Side-chain substitutions in a nanobody against a Serratia FaeA-like protein

Target, the FaeA-like protein from Serratia: MKYKKHNAAFDKVMTALQVLSRVDCCPPDTLPPRDKWPKTRDIADYCDTNIYVSRYYLMKLVKKKKAHVSSVPDQKSLRWCIATPTRGGDISQ

Starting nanobody (VHH): QLQLVESGGGLVQAGGSMRLSCAASRNIVNLLMGWHRQAPGKQRELVAKIYRTIIIYADSVKGRFTISRDNTKNTVYLQMNSLKVEDTAVYYCAATNPLGFGRYWGQGTQVTVSS

Predicted structure:
Amino acid sequence: MKYKKHNAAFDKVMTALQVLSRVDCCPPDTLPPRDKWPKTRDIADYCDTNIYVSRYYLMKLVKKKKAHVSSVPDQKSLRWCIATPTRGGDISQ
Amino acid sequence: QLQLVESGGGLVQAGGSMRLSCAASRNIVNLLMGWHRQAPGKQRELVAKIYRTIIIYADSVKGRFTISRDNTKNTVYLQMNSLKVEDTAVYYCAATNPLGFGRYWGQGTQVTVSS
């Protein structure tokens, strides 16, 4: 049964993506330049795990529309960015 | 609900230093803590954020500002050195659940840098 949406590894990957993404350095409705997005290795190092486990959960987040993925063609490196900013509380202070 | 209270703001001359504090009403060990600022007529922008050993600064403050935390006091600090007039803003403390379940803001503290 694979209905579980967050286990320890998945939570670590989501945390790493939220901490390392620079979306909060950008105006609303914009994303940082692709070369500022964390790489899979950056996420794996944060999570104290390997790049295969990290990529697996990162792709799960992309499928759930909670992350973006992009590629750098000449480097063949995948880069990741959080997709779901929590904007509702920012205005109601 | 988490409450965040900023303190330490005020008037300072350019080139000076100031330390901001953010006291939290609950344990902050597992929260992504940060400082943001909003200058008149501008959008609120990240200044610095901290989670465990990871610290990220906005490019405009690197080398001048230092974020730190004291988990035993549930307090986050922003040490601001070499202050410039363009650092003038209301500074807000923020706390984010790293699993994406919302962000909490303080009411802000004014920092005014005069030439």

The site centres on a helical surface of the target, with nonpolar groups at T15, V19, L20 and Y46, an amide at Q18, and charges at D11, R22 and D24. In the starting design, Y51, I54 and I56 of CDR2 cover the nonpolar patch, while K49 forms a salt bridge with target D24. In CDR3, P98 and L99 rest on target T15 and D11, and framework W105 reaches target D90 in the C-terminal tail.

Every statement about binding here is inferred from predicted structures; nothing has been measured. Numbering is sequential along each chain, and residues belong to the binder unless marked as the target's. Each step is compared with the working design, the best found up to that point.

Step 1. G102S with R103K is expected to hurt. The original CDR3 residues only graze the target, G102 at target T86 and R103 at target D24 and the tail. The variant cannot be placed reliably, so its contacts offer no explanation, and the starting design stays.

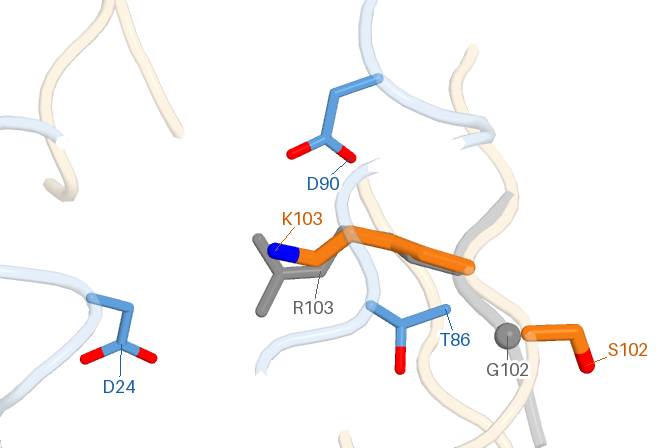
R103K and G102S laid onto the earlier pose near target D24, T86 and D90, with old side chains gray, new ones orange and target residues blue. These views use one predicted model apiece and draw its polar contacts as dashes; some don't hold up in repeat predictions, and the text doesn't count them.

Step 2. Together, P98V, G100I and R103K are expected to make little difference. Valine retains proline's contact with target T15 and backbone hydrogen bond to target Q18, and both it and F101 now lean on that glutamine. Neither I100 nor K103 finds a lasting partner, and the set is not kept.

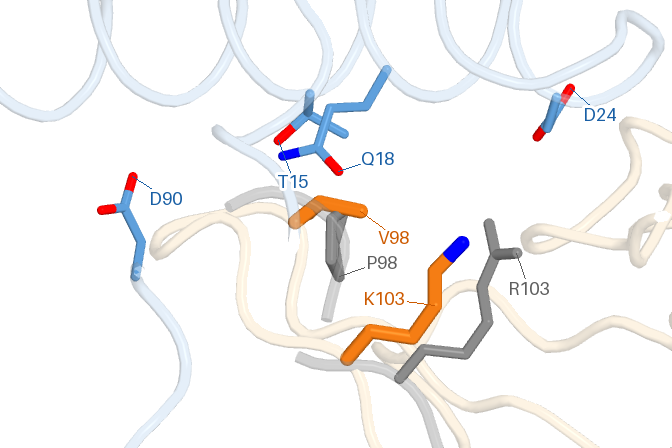
P98V and R103K with target T15, Q18, D24 and D90.

Step 3. G100N alone leaves predicted binding about level. Glycine brushes target M14, Q18 and T86, whereas asparagine holds no stable contact, although neighbouring F101 settles against target Q18. The side chain at 100 appears to contribute little, and the working design is unchanged.

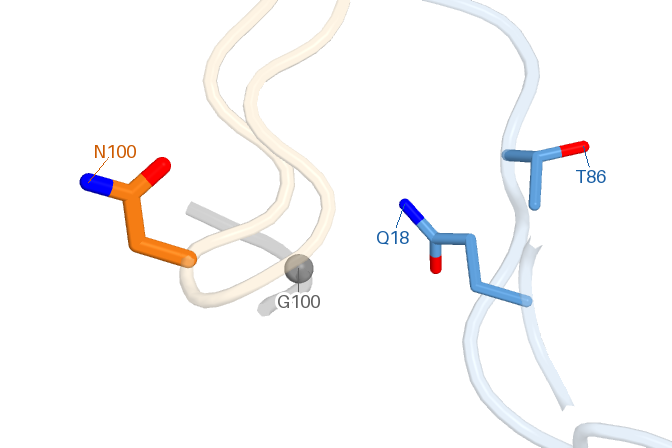
G100N beside target Q18 and T86.

Step 4. N97E, P98I and G100N in combination are expected to help. Isoleucine takes over the packing on target T15. The backbone hydrogen bond from position 98 to target Q18 gives way to bonds from E97 and L99, while L32 leaves target V19. Removing the proline ring may let the loop fit the helix better, though valine in step 2 brings no such benefit and the credit cannot be divided. All three substitutions enter the working design.

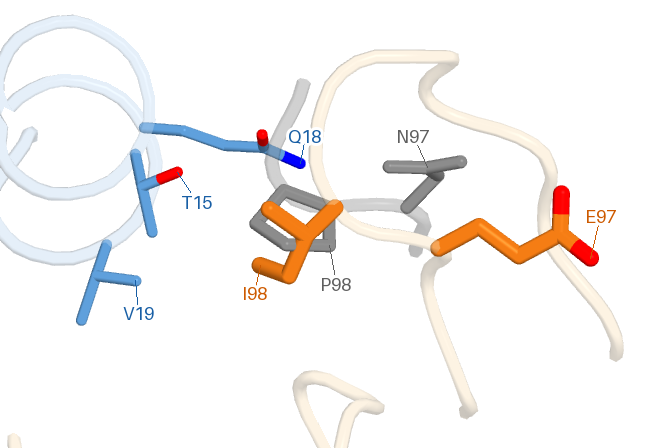
P98I and N97E with target T15, Q18 and V19.

Step 5. Adding T96E and G102L is expected to help. Where threonine hardly reaches target Q18, the longer glutamate hydrogen-bonds to it. Leucine supplies a nonpolar side chain that lies against target G89 and I91, and the backbone of adjacent R103 now pairs with the backbones of both. The loop thus seems to hold helix and tail together. Both substitutions are carried forward.

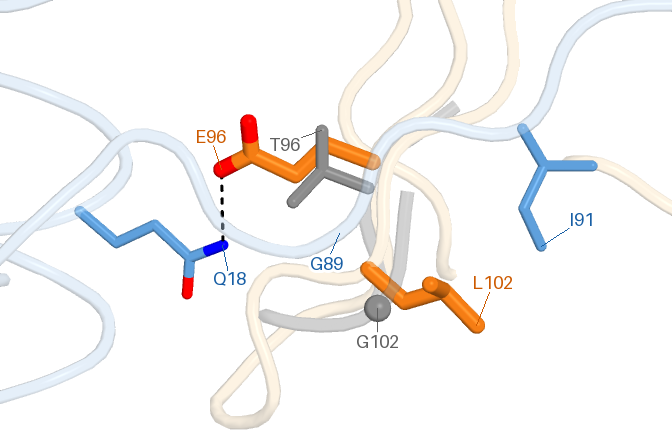
G102L and T96E with target Q18, G89 and I91.

Step 6. The set Y51H, E97D and L102I is expected to hurt and is dropped. Histidine stays on target V19 but exchanges packing on target Y46 for a hydrogen bond. Positions 97 and 99 lose their backbone bonds to target Q18, and I102 touches target I91 but no longer G89. A new salt bridge from R103 to target D90 apparently does not compensate.

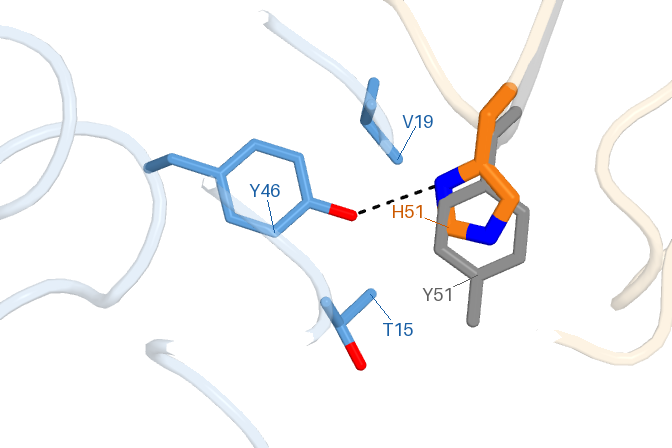
Y51H among target T15, V19 and Y46.

Step 7. Making I54V, Y57E and E96K at once is expected to hurt. Each new residue keeps its predecessor's main contacts, including the hydrogen bond from 96 to target Q18. Elsewhere, D59 loses its salt bridge with target K36, E97 its bond to target Q18, and L99 its packing on target M14, although I98 gains contact with target Q18. The cost may be indirect, and none is retained.

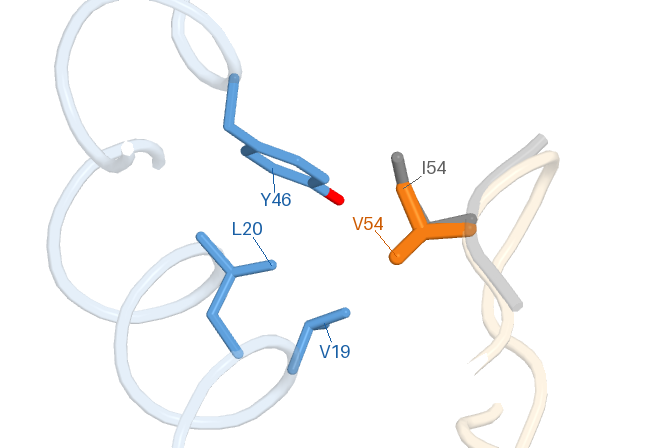
I54V beside target V19, L20 and Y46.

Step 8. I98P, a return to the starting residue, is expected to hurt. Proline still sits on target T15, but neighbouring E97 loses its backbone bond to target Q18. The ring may restrict the shapes available to the loop. Isoleucine stays.

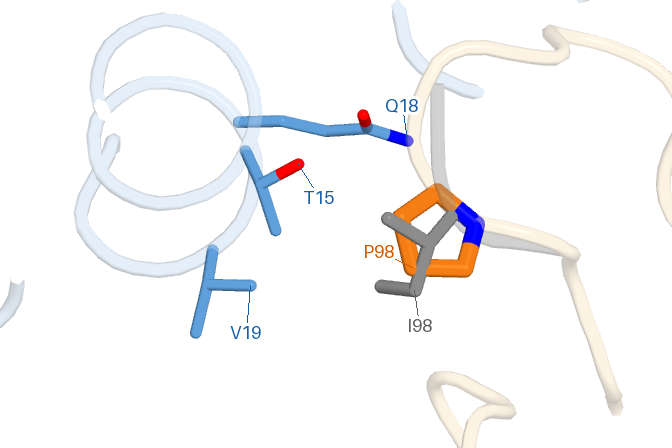
I98P with target T15, Q18 and V19.

Step 9. I56D, Y57W and L99T are expected to hurt severely. In the working design, I56 skims target V19, L20 and R22, Y57 has a backbone bond to target R22, and L99 lies on target D11 and M14. The rejected variant has no dependable pose. Making two nonpolar side chains charged or polar is a plausible cause, but no substitution is isolated.

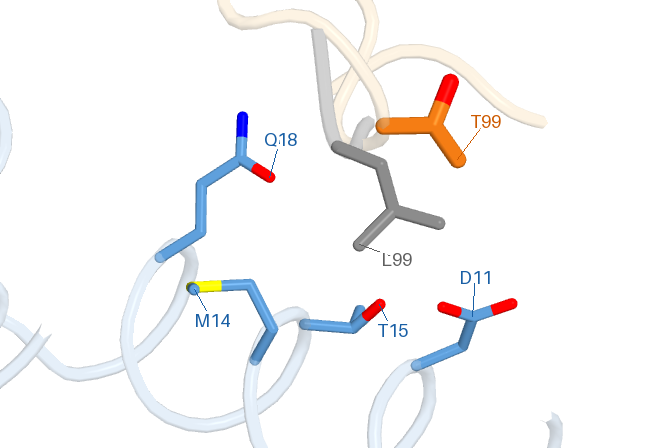
L99T laid onto the earlier pose, with target D11, M14, T15 and Q18.

Step 10. Pairing I54T with R103T is expected to hurt greatly. Beforehand, I54 covers target V19 and Y46, and the R103 backbone pairs with target G89 and I91. Afterwards the binder's placement is uncertain, so this step cannot show which threonine is responsible. The pair is discarded.

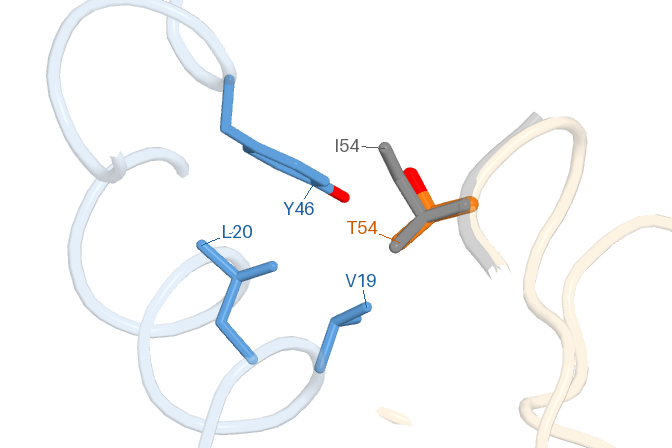
I54T laid onto the earlier pose, near target V19, L20 and Y46.

Step 11. Y51F with E97P is expected neither to help nor to hurt. Phenylalanine keeps target V19 but leaves target Y46, and proline preserves the backbone bond to target Q18. CDR3 contacts shift from target I91 towards target T86 and R87, apparently an even trade. The hydroxyl of Y51 looks dispensable in this setting, but the working design stands.

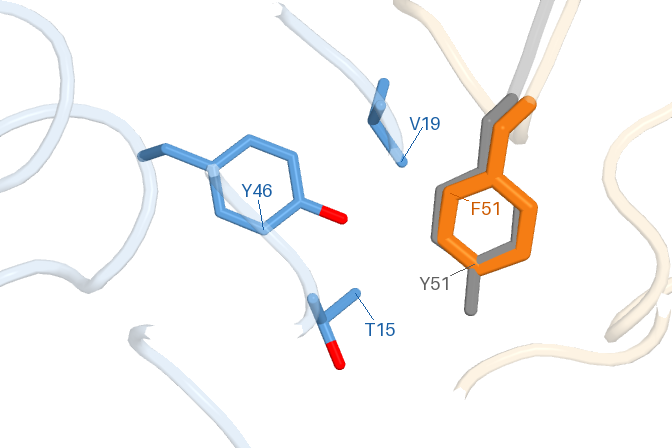
Y51F with target T15, V19 and Y46.

Step 12. On its own, R103Y is expected to hurt badly. With arginine, the backbone bonds to target G89 and I91; with tyrosine, no reliable complex emerges. Tyrosine has the same backbone groups, so the cause presumably lies in losing arginine's charge or flexibility, or in the ring's bulk. Arginine is kept.

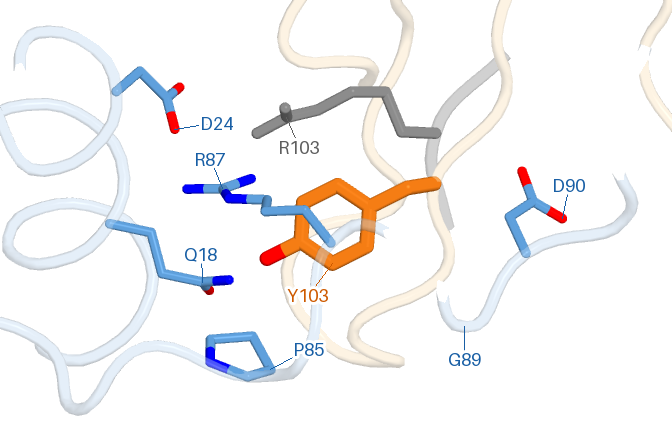
R103Y with target Q18, D24, P85, R87, G89 and D90.

Step 13. I54T, now made singly, is expected to help and joins the working design. Threonine remains on target V19 and gives up target Y46. A smaller, partly polar side chain may suit this spot, but no new contact explains the gain. The result points to R103T, alone or through the pairing, as the liability in step 10.

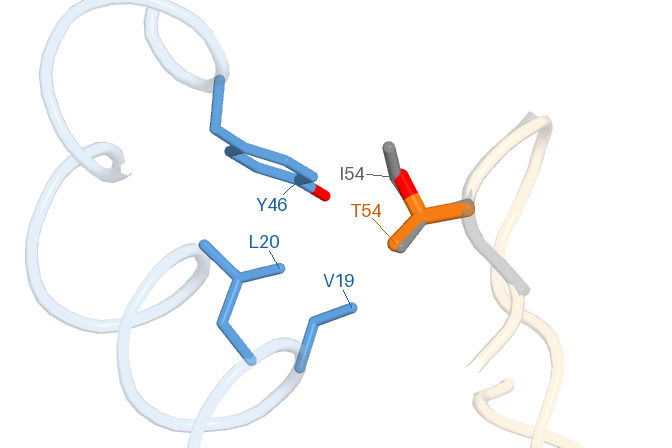
I54T beside target V19, L20 and Y46.

Step 14. Y51L, Y57S and Y104R together are expected to hurt greatly. Leucine still meets target V19, and serine keeps the backbone bond to target R22. Arginine, however, abandons the packing of Y104 on target I91, and both R103 and W105 lose their backbone bonds to that residue. This suggests a loosened hold on the tail, although Y104R is not tested alone. The set is rejected.

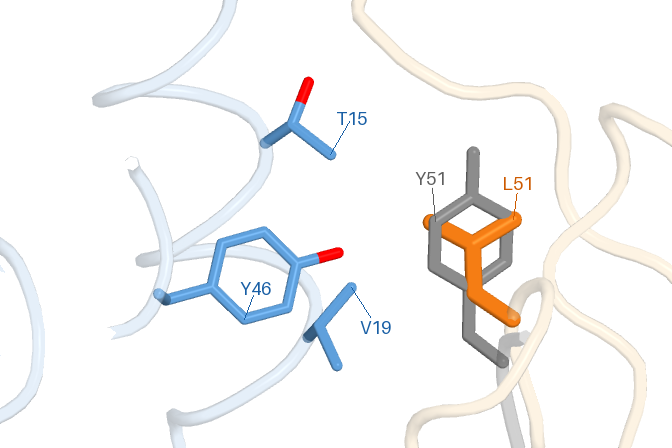
Y51L among target T15, V19 and Y46.

Step 15. Combining Y51S and L102I is expected to hurt severely. The original residues rest on target V19 and I91 respectively, and the variant has no trustworthy pose. Serine may be too small to cover the valine, but L102I also appears in the unfavorable step 6 and could share the blame. Neither is adopted.

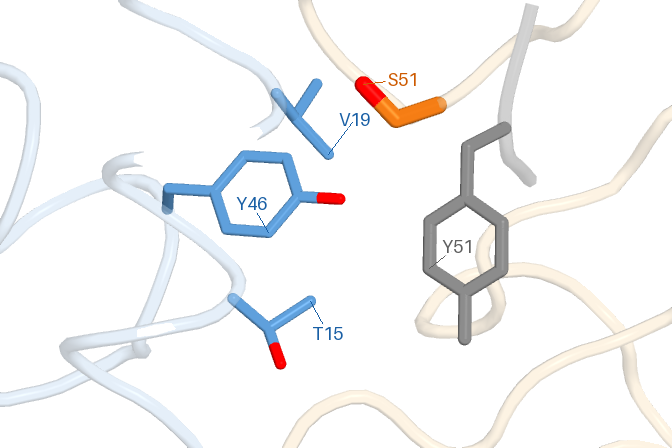
Y51S with target T15, V19 and Y46.

Step 16. With T54 in place, I98P is expected to hurt markedly. Either residue contacts target T15. K49 loses its packing on target D24, while Y51 gains target Y46 and W105 bonds to target D90. These mixed changes do not account for so large a penalty. I98 remains.

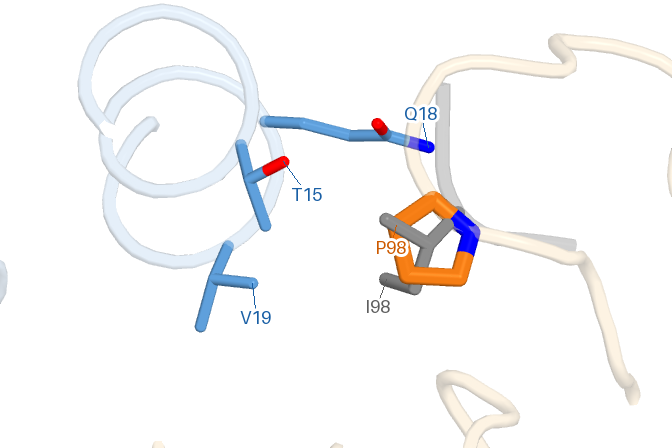
I98P near target T15, Q18 and V19.

Step 17. L31Y, in CDR1, is expected to help. Neither leucine nor tyrosine touches the target consistently, so the effect is presumably indirect. W105 gains a hydrogen bond to target D90, Q107 meets target Q93, and K62 no longer sits near the like charge of target R22, though K49 loses packing on target D24. The tyrosine is carried forward.

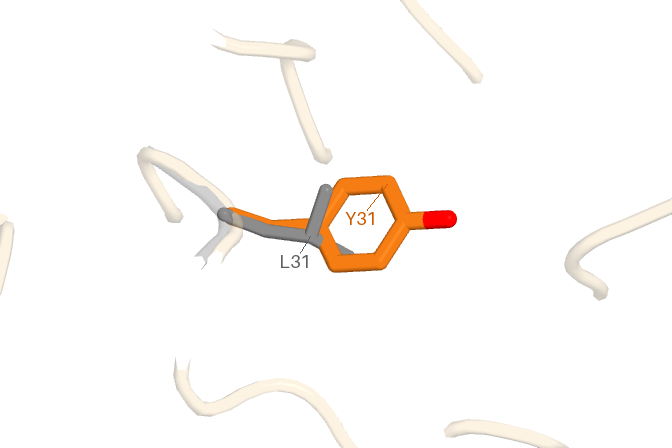
L31Y, with no target residue close enough to be drawn.

Step 18. In the design carrying Y31, R103Y is expected to hurt greatly. Here arginine forms salt bridges with target D24 and D90, despite nearby target R87, and pairs its backbone with target G89 and I91. Tyrosine merely rests on target R87, and L46 loses its backbone bond to target D24 and its packing on target C25. A neutral ring apparently cannot replace a cation linking two acidic groups, so R103 stays.

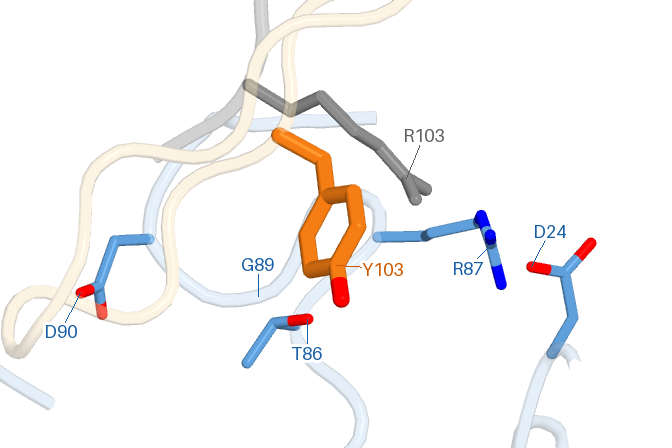
R103Y with target D24, T86, R87, G89 and D90.

Step 19. Applied to the same working design, I98P is expected to hurt sharply. Contact with target T15 survives, but N100 loses its backbone bond to target G88 and L102 no longer packs there. The lost contacts differ in steps 8, 16 and 19, which suggests that proline acts through the shape of the loop. Isoleucine is retained.

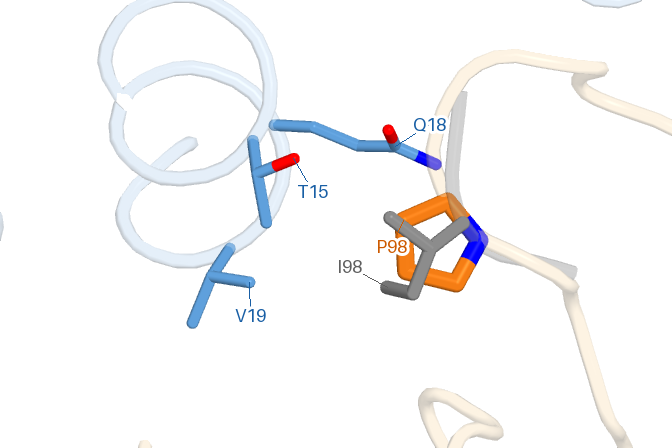
I98P alongside target T15, Q18 and V19.

The best design overall is that of step 17, which carries L31Y, I54T, T96E, N97E, P98I, G100N and G102L. It is predicted to bind far better than the start, and its interface is modelled with confidence.

Final sequence: QLQLVESGGGLVQAGGSMRLSCAASRNIVNYLMGWHRQAPGKQRELVAKIYRTTIIYADSVKGRFTISRDNTKNTVYLQMNSLKVEDTAVYYCAAEEILNFLRYWGQGTQVTVSS

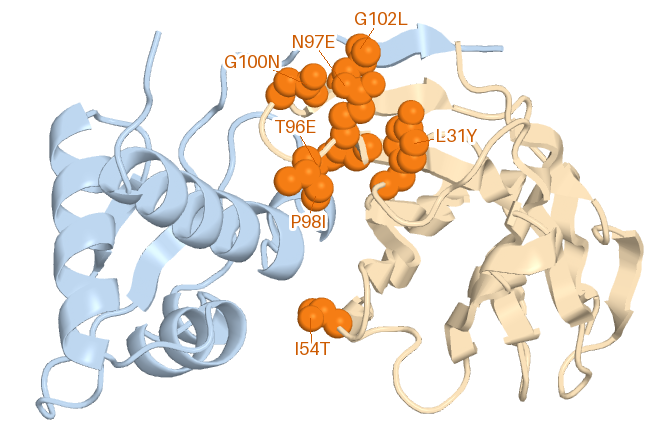
The whole final complex, with the target pale blue, the binder pale orange and side chains that differ from the start as orange spheres.

The predictions favor a binder whose CDR3 engages both the target's helix and its tail. On the helix, they favor isoleucine at 98 against target T15, leucine at 99 against target D11 and M14, and hydrogen bonds to target Q18 from E96 and the backbone at 97 and 99. The ring of F101 lies between target M14 and P85. Along the tail, they favor leucine at 102 and tyrosine at 104 on target I91, with backbone pairing from 100, 103 and 105. Arginine at 103 bridges target D24 and D90.

In CDR2, the preference is for tyrosine or phenylalanine at 51 and threonine at 54 over target V19, and probably a nonpolar residue at 56 on target L20. Tyrosine at 31 is favored without any steady contact of its own. The clearest things to avoid are proline at 98 and tyrosine at 103. Evidence from combined substitutions also argues, less directly, against threonine at 103, arginine at 104, and small polar or charged residues at 51, 56 and 99.